Mutating a nanobody against an Lrp/AsnC ligand binding domain

The target was an Lrp/AsnC ligand binding domain-containing protein from Pseudomonadota: MINDRALGLGFGAVLFVQLKGTTQEEILAFEQALTDVKEIAQAQRLFGEPDYLLHVHTADLTSYQRLYDEKLSNLPNVARITSTLVMKELDLG

The starting nanobody, numbered sequentially along its chain: EVQLVESGGGQVETGGSLRLSCQASGSTSSIDDMAWFRQRPGKEREFVATIIFIYDITTYGSSVKGRFTISRDNAKSTVYLQMNSLKPEDTAVYYCYAEANFKLSWGQGTQVTVSS

Co-folded model of the target and the binder:
């Protein structure tokens, strides 16, 4: 799982998401919105903080910035997003 | 909105050290994470290091891990990049980057030149 980013040639990020609220309706709204973002390769719901980890892949940094501005920043029920950006993947032959 | 200003670039010999600073201003309490990127001659901008404030998590690009250290001064809204054991391959324009209040911000960059 921690090597999902090593499988391709591209740009990746791990996003740490804290939700505003955790009622069933609030969670469903957030999770439904994730399905509309094809660049999200994987999402994991956590106990504690953060509420979710998202694994995001794009072709390059420019594509990541566009995705962030157009979709990630508009996800419903999000109090905070932080991320660590992934270097280019290694081919471990 | 957050504005970022880098400083500390310059020329240094192979094996030397430099410390870059990135001063944030504006809505600095909204900053969630900051990072350094660099653009080497003829290359696309690439990731160097990230610090995520609330989790105290740092991550590094493989080419700089063990040589560079990202840190911050909570009192001054400043992030640093300590660059040790510099190589000619580290020659680049280094850019500060921040994620704050659902917006991405970049500094103007600072040149680092590592001579043989």
């Amino acid at each position: 799982m921690i090597n999902d980013r090593a499988l391709g040639l591209g740009f990746g990020a791990v996003l740490f998401v804290q939700l505003k609220g955790t009622t069933q309706e609030e969670i469903l709204a957030f999770e439904q919105a994730l399905t509309d973002v094809k660049e999200i390769a994987q999402a994991q719901r956590l106990f504690g903080e953060p509420d979710y980890l998202l694994h995001v892949h794009t072709a390059d940094l420019t594509s990541y910035q566009r995705l962030y501005d157009e979709k990630l920043s508009n996800l419903p029920n999000v109090a905070r997003i932080t991320s660590t950006l992934v270097m280019k993947e290694l081919d471990l032959g | 909105e957050v504005q970022l200003v880098e400083s500390g670039g310059g020329q240094v010999e192979t094996g030397g050290s430099l410390r870059l600073s990135c001063q944030a201003s504006g809505s600095t309490s909204s900053i969630d994470d900051m990072a350094w990127f660099r653009q080497r001659p003829g290359k696309e901008r690439e990731f160097v290091a990230t610090i995520i404030f609330i989790y105290d998590i740092t991550t590094y690009g493989s080419s700089v891990k063990g040589r560079f250290t990202i840190s911050r001064d909570n009192a001054k809204s400043t992030v640093y990049l300590q660059m040790n054991s510099l190589k000619p391959e580290d020659t680049a324009v280094y850019y500060c980057y921040a994620e704050a209040n659902f917006k991405l911000s970049w500094g103007q960059g600072t040149q680092v030149t590592v001579s043989s």

All structures here were modelled, and every effect on binding came from a calculated interface score rather than an experiment.

The first mutant carried F102V in CDR3, where the nanobody's Phe102 lay against target Ser73, Val78 and Ile81. The change was predicted to be tolerated, and the parent sequence stayed as it was. Valine lost Val78 but touched Tyr68, and the nanobody's Glu99 gained a hydrogen bond to that tyrosine, perhaps offsetting the loss.

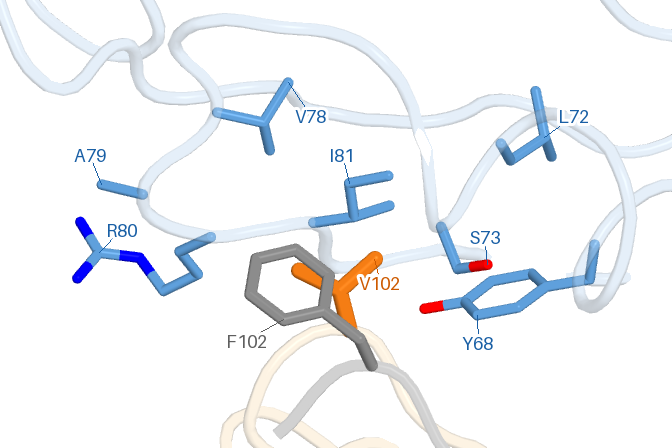
F102V beside target Tyr68, Ser73, Val78 and Ile81, with the old side chain gray, the new one orange and target residues blue. Here and below, any dashes link polar atoms that lie close in one sampled model; some don't hold up in repeat predictions, and the text doesn't count them.

L104F replaced a CDR3 leucine that rested on the target's helical Gln65 and Tyr68. Predicted binding was weaker. The mutant could not be placed reliably, though a rigid ring may simply have been too bulky against the helix.

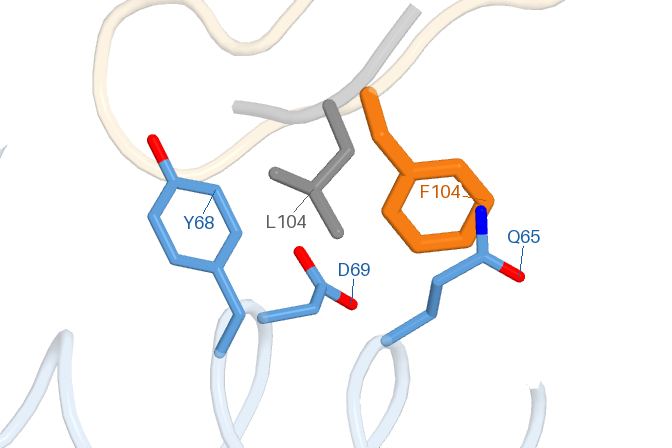
L104F with target Gln65, Tyr68 and Asp69.

F102W enlarged the ring facing target Ser73, Val78 and Ile81. This mutant was inferior by the score. Its binding mode was uncertain, but since valine had been accepted, the indole plausibly exceeded the available room.

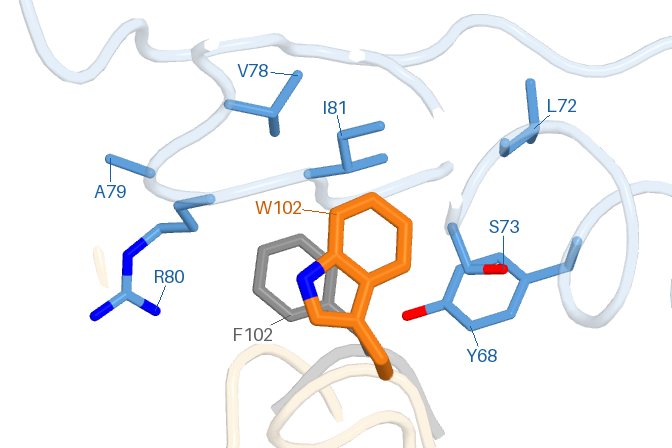
F102W near target Ser73, Val78 and Ile81.

In CDR2, Y55R exchanged a tyrosine that contacted target Phe16, Glu49 and Pro50. It was predicted to be severely damaging, and no dependable model emerged. A positive charge near Glu49 apparently could not replace an aromatic face against Phe16 and Pro50.

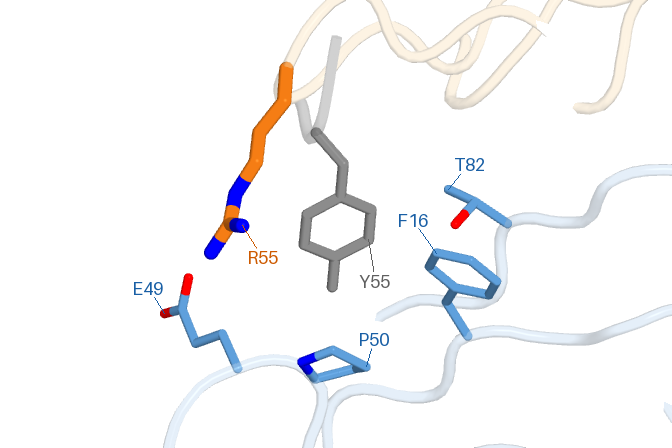
Y55R superimposed on the parent's pose, with target Phe16, Glu49 and Pro50.

The next mutant combined D32N, Y55F and L104Y. Asp32 in CDR1 had touched target Thr82 and formed a salt bridge with Arg80, while Tyr55 met Phe16, Glu49 and Pro50, and Leu104 met Gln65 and Tyr68. Predicted binding was much weaker, with no settled pose. The lost charge, the missing hydroxyl and the ring at 104 could each have contributed.

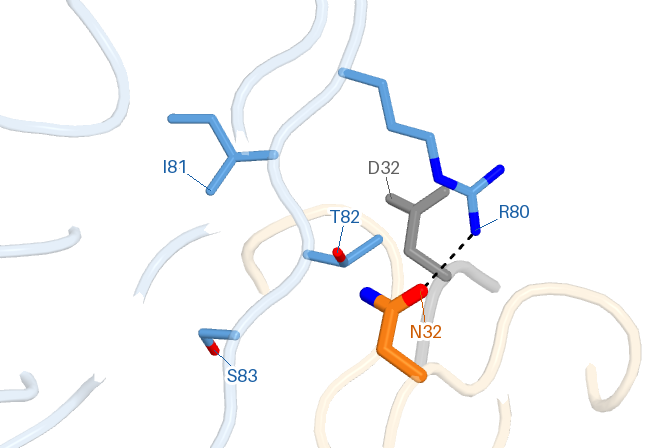
D32N beside the target strand from Arg80 to Ser83.

I54T, I57M and E99N came together. In CDR2, Ile54 had leaned on target Arg80 and Ile57 on Phe16, while Glu99 in CDR3 hydrogen-bonded to Ser83. The score was essentially unchanged, and the mutations were not kept. Thr54 hydrogen-bonded to Arg80, Met57 still covered Phe16, and Asn99 bonded to Tyr68 and the Ile81 backbone. The new contacts seemed roughly to balance the old.

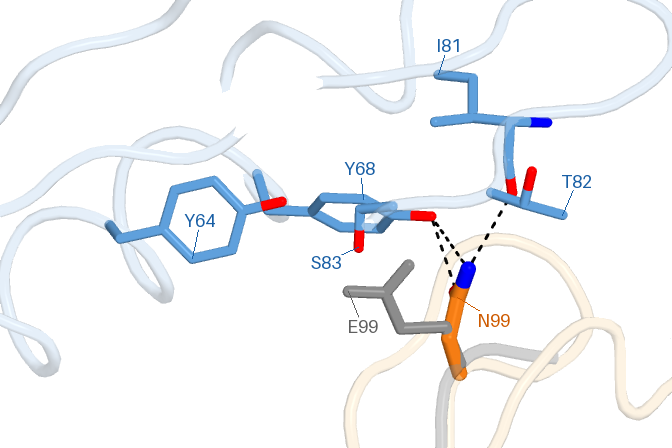
E99N with target Tyr68, Ile81 and Ser83.

Y55V, E99Y and L104V altered the residues facing target Phe16, Glu49 and Pro50, Ser83, and Gln65 and Tyr68, respectively. The combination was expected to hurt binding. No trustworthy structure showed why, although the shorter valines may have left gaps and tyrosine may have crowded the site at 99.

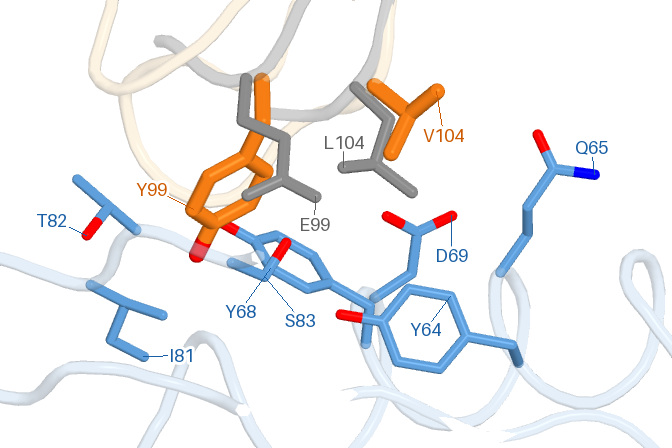
E99Y and L104V superimposed on the parent's pose, near target Gln65, Tyr68 and Ser83.

Another mutant joined T50V, at a CDR2 threonine touching target Thr84, with Y55V opposite Phe16 and Pro50 and F102W opposite Val78 and Ile81. It was far inferior by the score and could not be positioned with confidence. F102W had already been unfavorable alone, and losing the ring at 55 probably added to the cost.

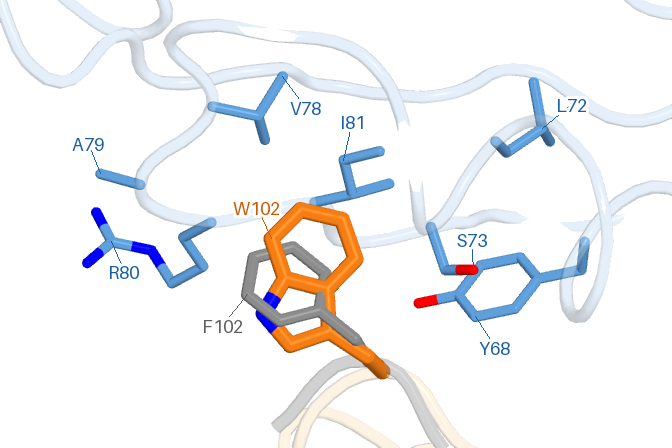
F102W, from the combined mutant, near target Ser73, Val78 and Ile81.

I54A trimmed the isoleucine lying against target Arg80. Predicted binding became weaker, and the pose was unresolved. Threonine had been accepted here in a combination, so the position may have needed enough reach to engage the target, whether through polar or nonpolar atoms.

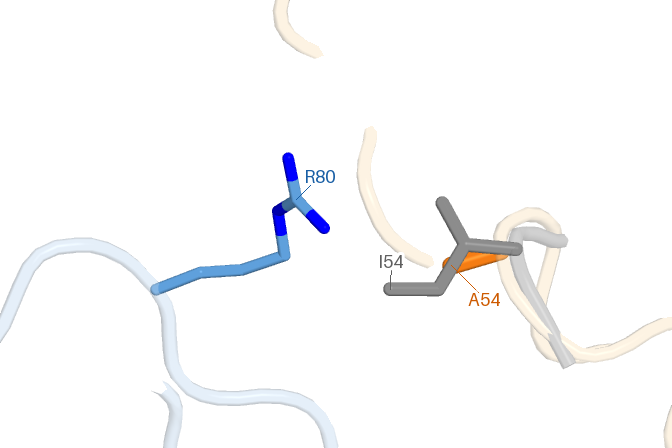
I54A opposite target Arg80.

F102M put a flexible thioether where the phenyl ring met target Ser73, Val78 and Ile81. Predicted binding was stronger, and this mutant became the parent sequence. Methionine kept the same partners, while the nanobody's Glu99 gained contact with Ile81 and Tyr68, including a hydrogen bond to the latter. That bond had also appeared with valine, so methionine's advantage probably lay in reaching Val78 without a ring's bulk.

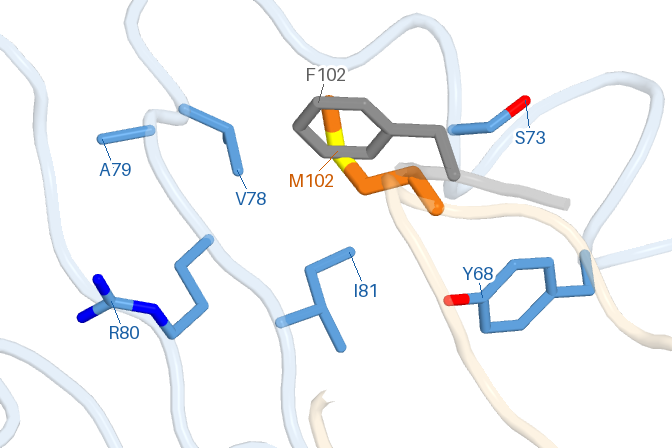
F102M among target Tyr68, Ser73, Val78 and Ile81.

D33T, I52V and I54R were then added. Asp33 in CDR1 had hydrogen-bonded to the target's Ser83 backbone, Ile52 in CDR2 touched Phe16 and Thr82, and Ile54 now only grazed Arg80 and Thr82. The set was predicted to be neutral and was not retained. Thr33 preserved the backbone bond, Val52 shifted to Thr84, and Arg54 formed a salt bridge with Glu49 while approaching the like-charged Arg80. The nanobody's Thr50 and Thr59 lost Thr84, including Thr59's hydrogen bond, so gains and losses may have cancelled.

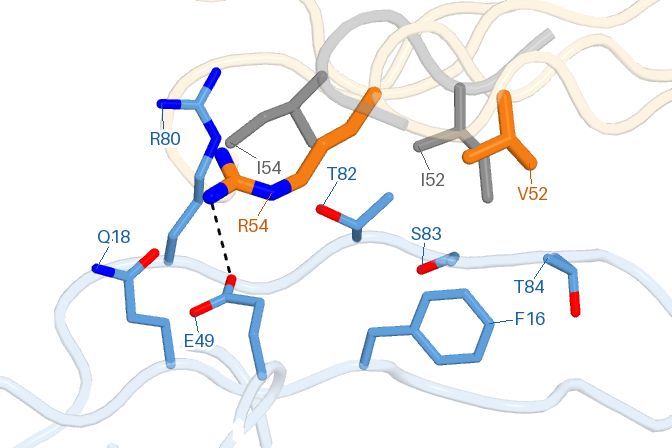
I52V and I54R with target Phe16, Glu49, Arg80, Thr82 and Thr84.

D32F, K103R and L104M changed the aspartate paired with target Arg80, a CDR3 lysine that just brushed Tyr68, and the leucine on Gln65 and Tyr68. Together they were expected to hurt badly. Without a credible complex, no single cause could be assigned, though a large hydrophobe at 32 seemed ill suited to the polar Arg80 and Thr82.

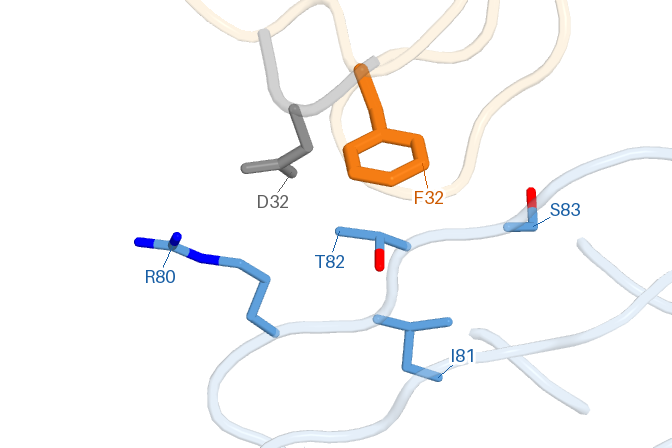
D32F facing target Arg80, Ile81, Thr82 and Ser83.

D32E lengthened the acid that contacted target Arg80 and Thr82, and was accompanied by I52V and I54R, at the isoleucines near Phe16, Thr82 and Arg80. This mutant was far superior by the score and became the parent sequence, retaining Met102. Glu32 gave up the salt bridge and hydrogen-bonded to Thr82. Val52 again met Thr84, displacing the contacts of the nanobody's Thr50 and Thr59, and Arg54 paired with Glu49 while lying along Arg80. The nanobody's Tyr55 also reached Thr82, and its Met102 reached Arg80. Because I52V and I54R had been neutral alongside D33T, the difference pointed to gaining Glu32, keeping Asp33, or both.

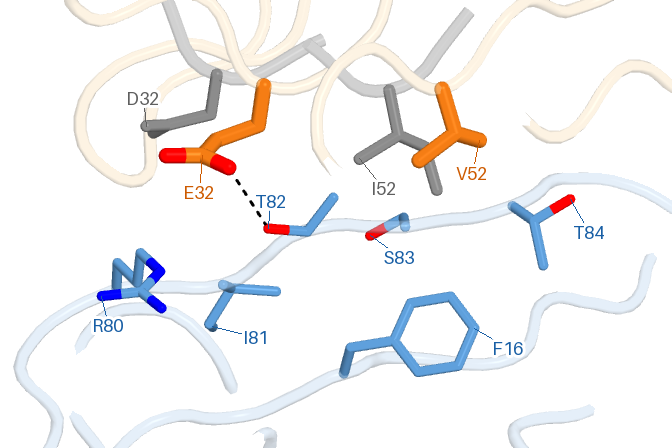
D32E and I52V with target Phe16, Arg80, Thr82 and Thr84.

E32V, T50V and I57V placed valine at the glutamate bonded to target Thr82, the threonine now skimming Thr84 and Leu85, and the isoleucine on Phe16. Predicted binding was far weaker, and the geometry was left uncertain. Valine could not supply the side-chain hydrogen bond at 32, but the other mutations may also have mattered.

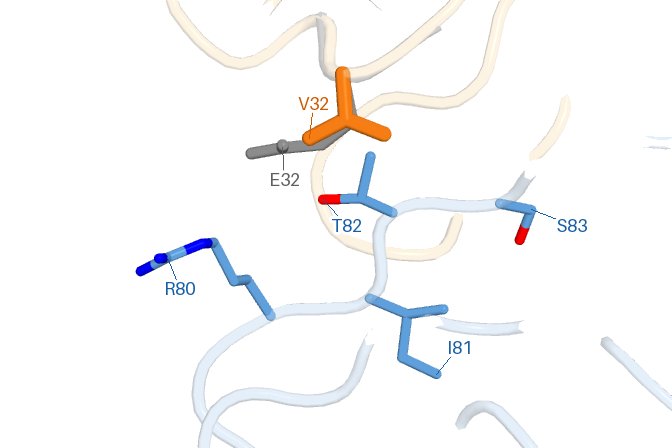
E32V superimposed on the parent's pose, beside target Arg80 and Thr82.

R54Y replaced the arginine that paired with target Glu49 and lay against Arg80. It was predicted to be damaging. Tyrosine still hydrogen-bonded to Glu49, but the salt bridge was gone, as were the contacts of the nanobody's Tyr55 with Thr82 and Met102 with Arg80. The charge pair seemed worth more than relief from repulsion by Arg80.

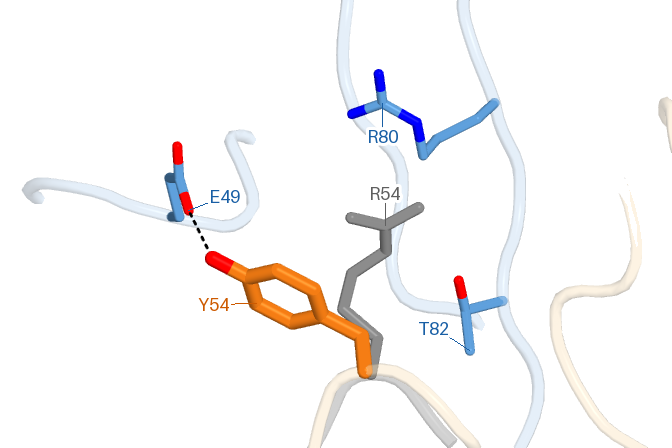
R54Y with target Glu49, Arg80 and Thr82.

Y97R changed a tyrosine at the base of CDR3 that rested on target Leu85. The mutant was markedly inferior by the score. No firm pose was obtained, but a charged group would plausibly be costly against this hydrophobic surface.

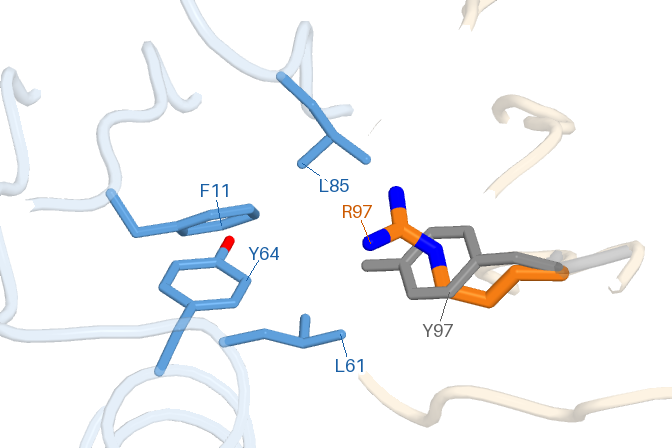
Y97R superimposed on the parent's pose, with target Phe11, Leu61, Tyr64 and Leu85.

The best design overall carried D32E, I52V, I54R and F102M. Its modelled interface was confident, and its predicted binding was much stronger than that of the starting nanobody: EVQLVESGGGQVETGGSLRLSCQASGSTSSIEDMAWFRQRPGKEREFVATIVFRYDITTYGSSVKGRFTISRDNAKSTVYLQMNSLKPEDTAVYYCYAEANMKLSWGQGTQVTVSS

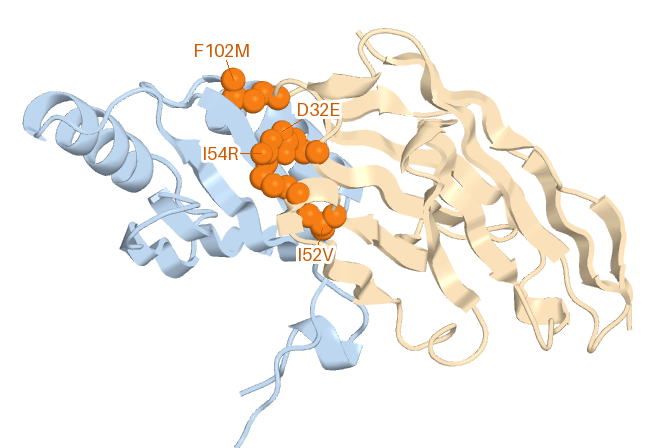
The final complex, with the target pale blue, the nanobody pale orange and the side chains that differ from the start as orange spheres.

Taken together, the predictions favored polar partners along the target's Thr82 and Ser83, supplied by the nanobody's Glu32, Asp33 and Glu99, with hydrophobic cover on either side. They favored flexible methionine at 102 against target Val78 and Ile81, leucine at 104 against the helix, tyrosine at 55 beside Phe16 and Pro50, and tyrosine at 97 on Leu85. At 54, arginine pairing with target Glu49 was preferred to tyrosine. Framework residues Phe37, Arg45, Phe47 and Trp106 covered the surface around target Leu61 and Leu85, though they were never varied.

The predictions argued against tryptophan at 102, phenylalanine at 104, alanine at 54, and arginine in place of Tyr55 or Tyr97. Hydrophobic residues at 32 also looked unfavorable, although that evidence came only from combined mutations.